The surface this binder covers is mostly helix, edged by loops, with small alanines set among charged side chains and histidines. It belongs to an OmpR/PhoB-type domain-containing protein from Streptomyces, and the binder is a nanobody of 119 residues.

Target sequence: MLVARLRALARRAAAVAPPVLAGSDLSLDVAGRVCRRAGARVELTPREFAVLELLARRAGQAVSKTDLLYHAWPDEAVDPNLVEAHVSALRKKVDAAFHRKSLQTVRGIGYRLVDDRERD

Starting nanobody: QVQLVESGGGLVQPGGSLRLSCAASGSISSLDIVGWYRQAPGEQRESVASMPSPRIPDYADSVKGRFTISRDNAKNTVALQMNSLKPEDTAVYYCHAVIKQGDRYVNYWGQGTQVTVSS

A model of the two together, with the target as the first chain:
């Protein structure tokens, strides 16, 4: 029963645009697995996309490394450094390449995605 | 000013091996993120293998255990060793790199090299 509830919640969450990123130039098409920043397609690996998806779904909230790890690497034995490596790659691909700083480290907790457009 | 050039593609029988190489040239401080993507006719381009950090490879599930990505930072080269090749691996393979240039990170793509796996 719990698995069916989790799957229903995930389906509903994937259909809802993240409220903190409304009007942001970072967008994710979850069904198509397409990421765009400032209108340009950004090529992400499946793991990078999964990490960014959870951060975007919970935009404005700190998401723990553990939650990111279990979301992007389900059913796998895990090295904690995987999350850090993939967040670093995401920062380079979706932030630094566009002079943006939307992916934040929340010390002692994890990571947070915000809309940083007003600083551009 | 940066150019990525792939080599090592070709025709091979099922079960065979190929090694792709990608050389980066031009005004380069260093390679950062490196990867290989592929595109079959009528398909979207897909990630095959990447190194989101210098020591951590990440592979598509369809190639795990068969393909190995490696890099040589001194030579600014990236390689993809492809073993146990299957007909479904037939595609154009593209080298991808994110390269630091000054205070920016810039994405570069090669022009692609054809890999054909057919008996």
């Amino acid at each position: 029963m719990l698995v069916a509830r989790l799957r229903a919640l995930a389906r509903r969450a994937a259909a809802v645009a993240p409220p903190v990123l409304a009007g942001s130039d970072l967008s994710l098409d979850v069904a198509g697995r397409v990421c765009r920043r400032a209108g340009a397609r950004v090529e992400l690996t499946p793991r990078e996309f999964a990490v960014l998806e959870l951060l975007a779904r919970r935009a404005g909230q700190a998401v723990s490394k553990t939650d990111l790890l279990y979301h992007a690497w389900p059913d796998e034995a895990v090295d904690p450094n995987l999350v850090e490596a993939h967040v670093s790659a995401l920062r380079k691909k979706v932030d630094a390449a566009f002079h943006r700083k939307s992916l934040q480290t929340v010390r002692g907790i994890g990571y947070r995605l915000v809309d940083d457009r007003e600083r551009d | 000013q940066v150019q990525l050039v792939e080599s090592g593609g070709g025709l091979v029988q099922p079960g065979g091996s190929l090694r792709l190489s990608c050389a980066a040239s031009g005004s380069i401080s260093s390679l950062d993120i490196v990867g290989w993507y592929r595109q079959a006719p009528g398909e979207q381009r897909e990630s095959v293998a990447s190194m989101p950090s210098p020591r951590i490879p990440d592979y598509a599930d369809s190639v795990k255990g068969r393909f190995t990505i490696s890099r040589d930072n001194a030579k600014n080269t990236v390689a993809l060793q492809m073993n146990s090749l299957k007909p479904e691996d037939t595609a154009v393979y593209y080298c991808h790199a994110v390269i630091k240039q000054g205070d920016r990170y810039v994405n570069y793509w090669g022009q692609g090299t054809q890999v054909t796996v057919s008996s």

Every structure and binding effect here comes from computational modelling, and none is measured. Residues are numbered sequentially along each chain, without an antibody numbering scheme. Each round mutates the parent sequence, meaning the best design so far, and is judged against it.

Is the D32I variant predicted to bind the target more strongly?

Result: No, it appears to bind more weakly. In the parent sequence, D32 of the binder's CDR1 loop rests against target K92 and forms a salt bridge with it. Isoleucine has no charge to offer the lysine, and the variant cannot be placed reliably, so that pairing probably helps steady the starting pose.

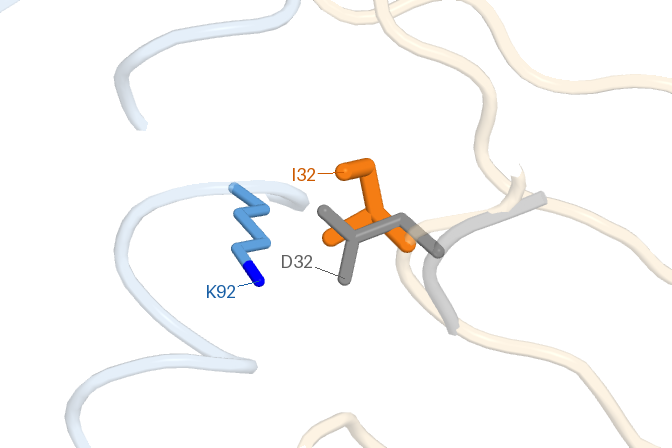
D32I beside target K92, overlaid on the parent's pose, with the old side chain gray, the new one orange and the target blue. Here and below, any dashes link polar atoms that lie close in one sampled model; the discussion ignores those that don't recur across predictions.

What happens to affinity for the target when Y105L is introduced into the binder?

Result: Predicted affinity falls. Y105, in CDR3, lies against target K92 and A96, whereas the leucine variant has no clear binding position. Leucine is hydrophobic too, but it may not cover a lysine chain and an alanine the way a broad, flat ring does.

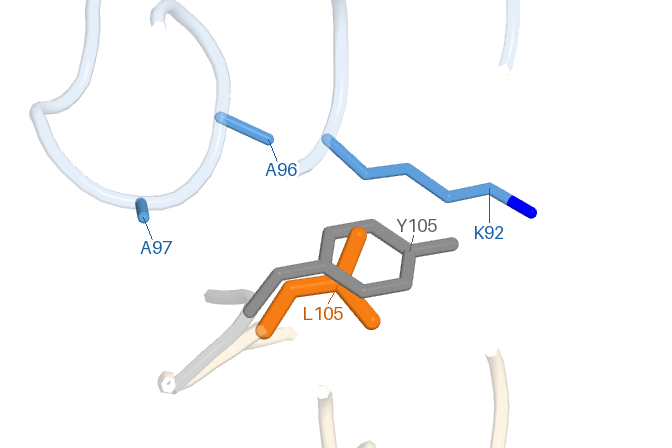
Y105L with target K92, A96 and A97.

Is the variant with P52W and H96E predicted to be the better binder here?

Result: No, it is predicted to be worse. P52 in CDR2 only grazes target E48, A85, H86 and A89, and the binder's H96 in CDR3 just reaches target K93. Tryptophan could be too bulky, or the new charge poorly placed, but the uncertain model cannot separate the two.

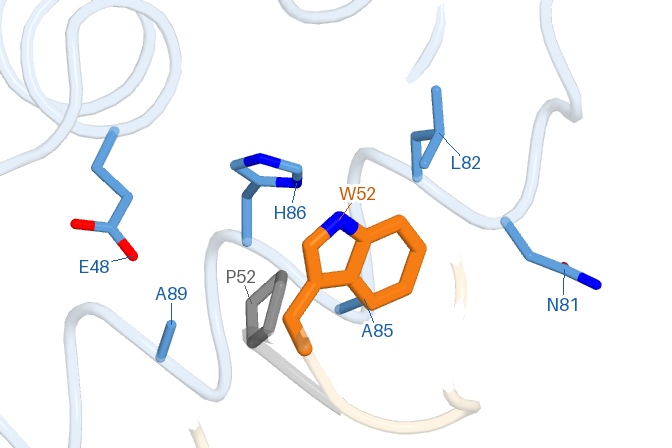
P52W with target E48, A85, H86 and A89.

Is the D32Y variant predicted to bind the target more strongly?

Result: No, it appears to bind more weakly. Tyrosine could in principle lie along target K92, but it cannot keep the aspartate's salt bridge, and no dependable pose emerges. Both uncharged replacements suggest that this parent benefits from an acid here.

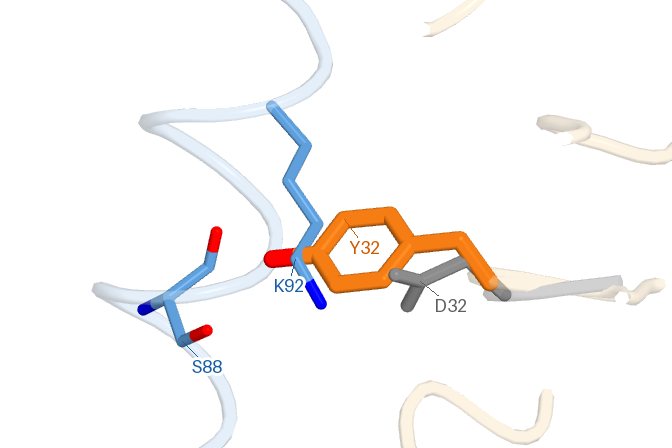
D32Y overlaid on the parent's pose, near target S88 and K92.

What happens to affinity when I56V and D58W enter CDR2 together?

Result: Predicted affinity falls, and the binder's position becomes uncertain. I56 only brushes target N81, L82 and A85, while D58 sits against target R47 and hydrogen bonds to target H86. Losing the aspartate's contacts is the likelier cause, though the pair leaves that open.

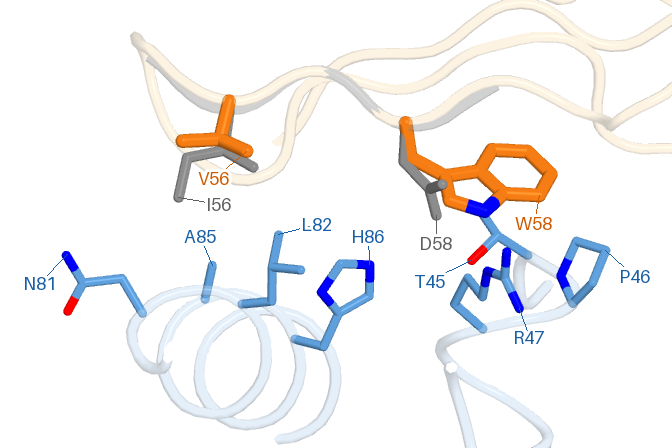
I56V and D58W overlaid on the parent's pose, near target R47, L82, A85 and H86.

Is the D58I variant predicted to be the better binder here?

Result: No, it is predicted to be worse, with no trustworthy pose. This time position 58 changes alone. Isoleucine can neither hydrogen bond to target H86 nor complement the positive charge of target R47, which suggests that this spot favors a polar, acidic side chain.

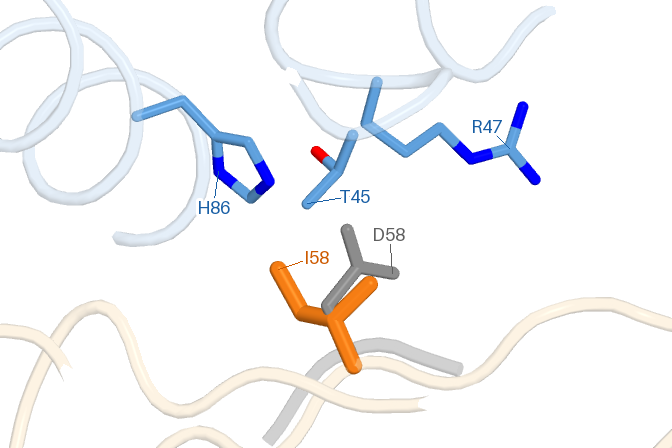
D58I with target T45, R47 and H86.

Is the variant with V98Y and Y105N, both in CDR3, predicted to bind more strongly?

Result: No, it appears to bind more weakly. V98 lightly touches target K92 and K93, so the pair adds a ring at a marginal contact and removes the one covering target K92 and A96. The model finds no settled arrangement. The loss of Y105 could be enough, but the effect of Y98 is unknown.

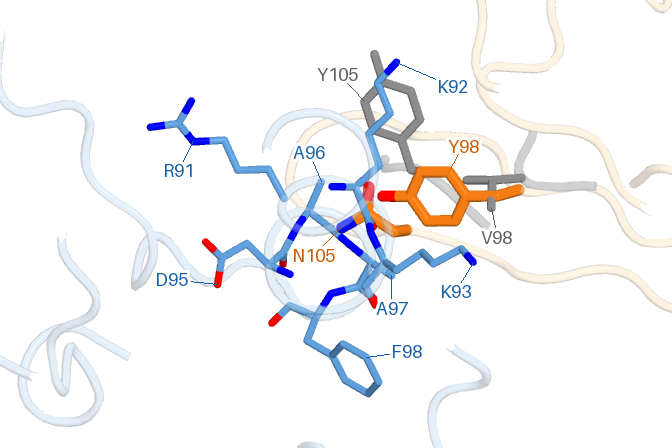
V98Y and Y105N overlaid on the parent's pose, near target K92, K93, A96 and A97.

What happens to affinity when S53T and D58L are introduced into CDR2?

Result: Predicted affinity falls. S53 makes only glancing contact with target A85, while leucine at 58 gives up the hydrogen bond to target H86. The pose is unresolved and the threonine's share unknown, but the outcome matches the other hydrophobic replacements of D58.

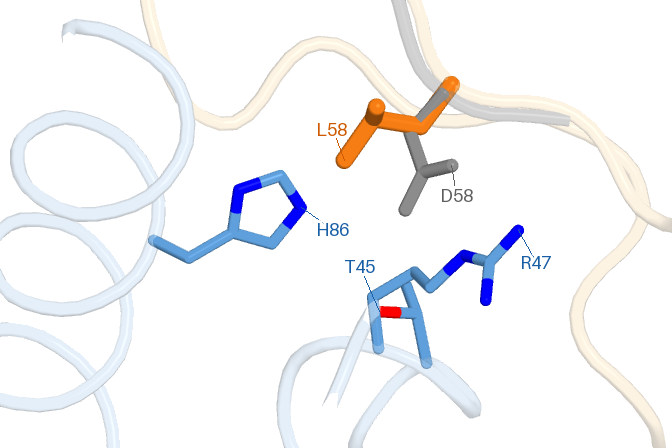
D58L overlaid on the parent's pose, near target T45, R47 and H86.

Is the variant with I56S and N107L predicted to be the better binder?

Result: No, it is predicted to be worse and cannot be placed with confidence. Both positions are peripheral, with I56 near target N81, L82 and A85, and N107 of CDR3 skimming target A97. Such faint contacts do not explain the drop.

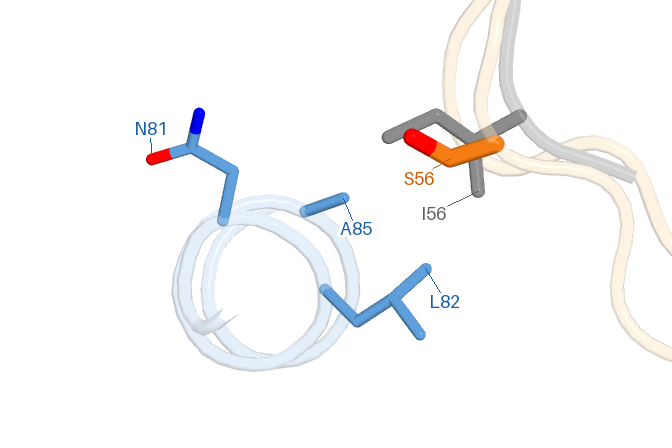
I56S with target N81, L82 and A85.

Is the variant with P52L and R55N, both in CDR2, predicted to bind more strongly?

Result: Yes, it appears to bind more strongly. Where proline only grazed the target, L52 nestles against target A85 and H86. Position 55 has no consistent contact before or after. Elsewhere, the binder's Q44 gains a hydrogen bond to target R41 and its D58 contacts and hydrogen bonds to target T45, while its I33 leaves target K93.

Leucine plausibly fills space that proline left open, although R55N may also contribute. Both mutations join the parent sequence.

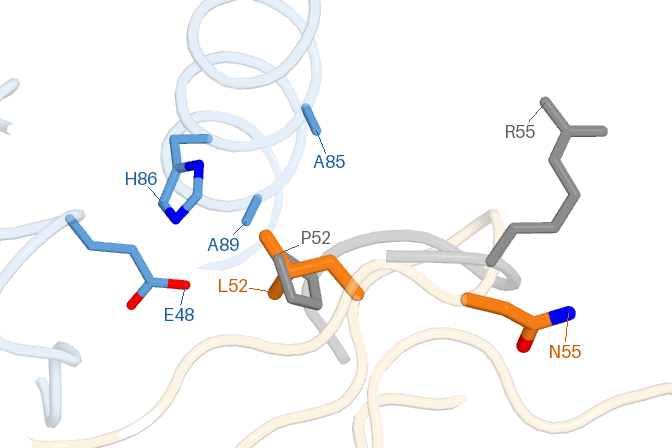
P52L and R55N, with target E48, A85, H86 and A89.

What happens to affinity when L52Q is introduced into the binder?

Result: Predicted affinity falls sharply. Leucine's fit against target A85 and H86 gives way to an ill-defined pose. Glutamine is roughly the same size but polar, so hydrophobic character seems to matter here.

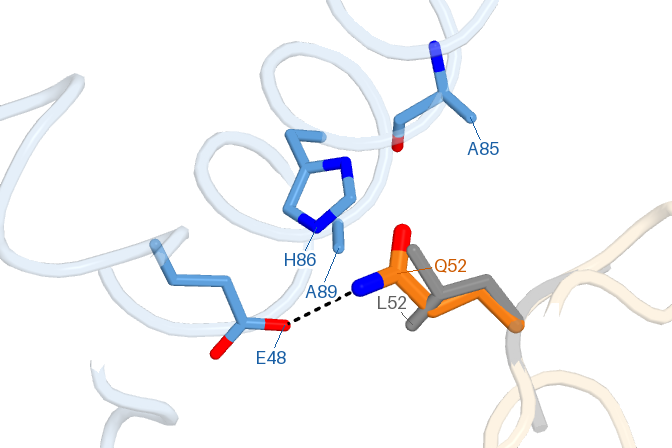
L52Q with target E48, A85, H86 and A89.

Is the variant with S50H and Y105D predicted to be the better binder here?

Result: No, it is predicted to be far worse. S50 in CDR2 hardly meets target T45, while Y105 covers target K92 and A96. An aspartate might pair with that lysine, yet no reliable pose forms. The missing ring is a plausible cause, and the larger histidine may add to it.

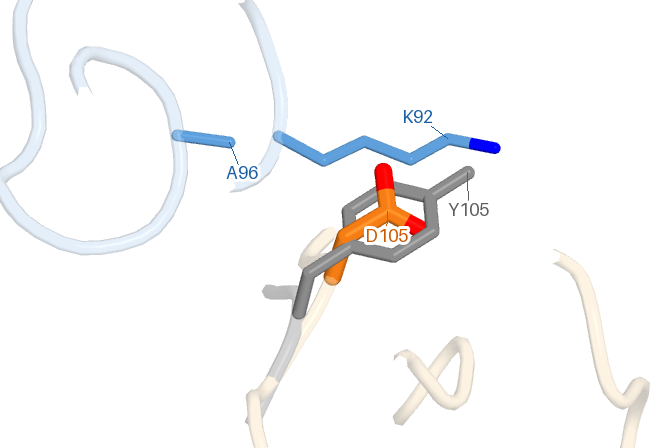
Y105D with target K92 and A96.

Is the R104G variant predicted to bind the target more strongly?

Result: Yes, it appears to bind more strongly. R104 in CDR3 leans on target H99, whereas glycine only brushes target A96, so contacts do not explain the gain. Glycine may let the loop bend more comfortably, or it may help to remove a positive charge near the target's lysines. R104G is carried forward.

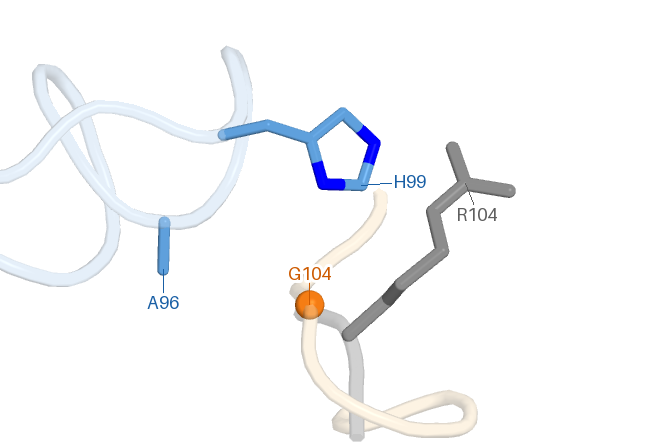
R104G with target A96 and H99.

What happens to affinity when L52N and Y105K are introduced together?

Result: Predicted affinity falls steeply, leaving no credible pose. The binder gives up both the leucine against target A85 and H86 and the ring against target K92 and A96, and it brings a positive charge toward that lysine. Either mutation could account for the loss.

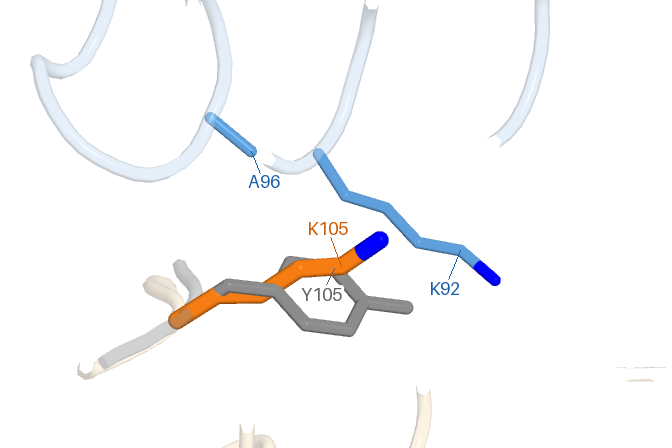
Y105K overlaid on the parent's pose, near target K92 and A96.

Is L52Q predicted to give the better binder now that the parent sequence includes G104?

Result: No, it is predicted to be far worse. Here the model does place Q52, which touches target H86 and hydrogen bonds to target E48 and H86, but lacks leucine's contact with target A85. The new bonds probably do not repay the cost of taking an amide out of water and losing hydrophobic contact.

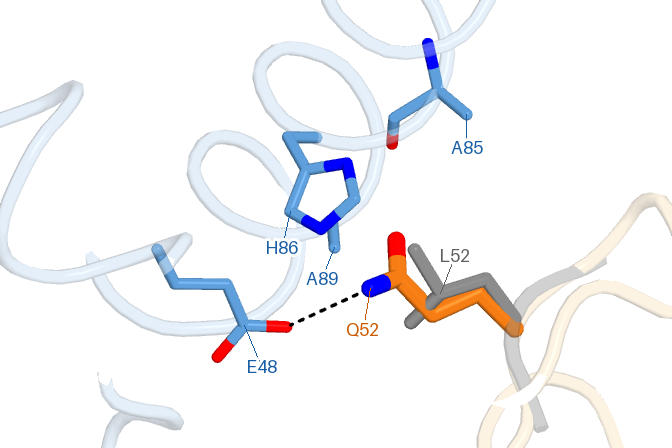
L52Q in the G104 background, with target E48, A85, H86 and A89.

Is the L31N variant predicted to bind the target more strongly?

Result: Yes, it appears to bind more strongly. L31 in CDR1 has no lasting target contact, while N31 makes a backbone hydrogen bond with target K92. The binder's I56 settles onto target A85, and its Y105 extends to target A97. In exchange, its L52 leaves target A85, and its D32 loses both contact and salt bridge with target K92.

The binder seems to reseat slightly, so the salt bridge that looked useful at the start is dispensable in this pose. L31N is kept.

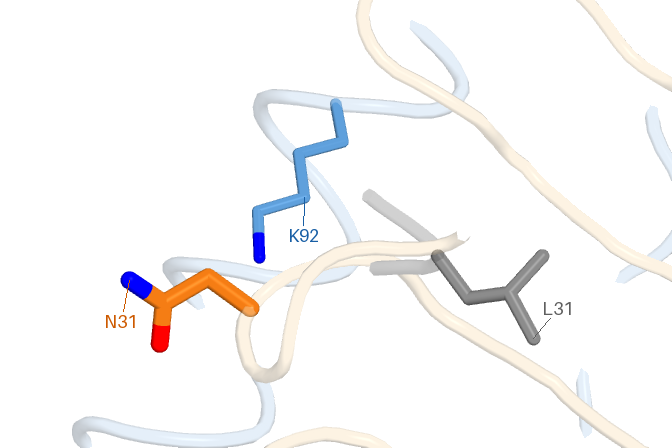
L31N with target K92, the previous binder overlaid on the new pose.

The best design overall carries L31N, P52L, R55N and R104G. It is predicted to bind far better than the starting nanobody, and its interface is modelled with confidence.

Final sequence: QVQLVESGGGLVQPGGSLRLSCAASGSISSNDIVGWYRQAPGEQRESVASMLSPNIPDYADSVKGRFTISRDNAKNTVALQMNSLKPEDTAVYYCHAVIKQGDGYVNYWGQGTQVTVSS

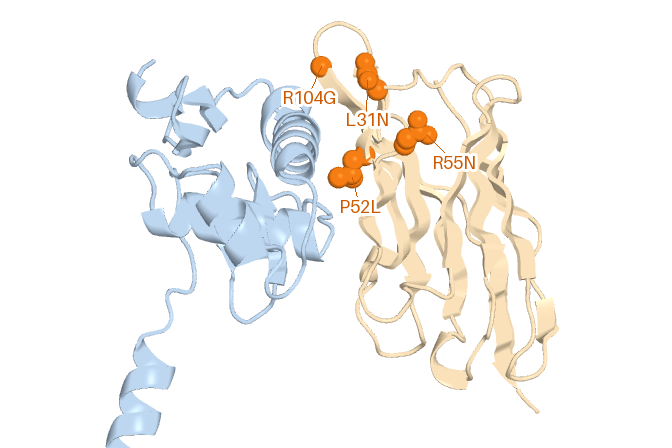
The final complex, with the target pale blue, the binder pale orange and the mutated side chains as orange spheres.

So what does this target want? The predictions favor a medium-sized hydrophobic side chain at binder position 52, where leucine ends up against target H86 and A89. They favor aspartate at 58, hydrogen bonding to target T45 and H86 beside R47, and tyrosine at 105, covering target K92, A96 and A97. Asparagine is preferred to leucine at 31, and glycine to arginine at 104.

Other contacts in the final model are not tested individually. The binder's I33, I56 and V98 supply hydrophobic contact along target A85, A89, K92 and K93. From the framework, Y37, R45 and W109 meet target E43, Q44 meets target R41, S47 meets target T45, and D61 forms a salt bridge with target R47.

The predictions argue against polar amides at 52, hydrophobic replacements at 58 and giving up the ring at 105. Replacing D32 with isoleucine or tyrosine is also disfavored, at least in the starting design. Extra hydrogen bonds are not enough in themselves: the favored designs put polar groups beside polar partners and keep nonpolar surface against the target's alanines.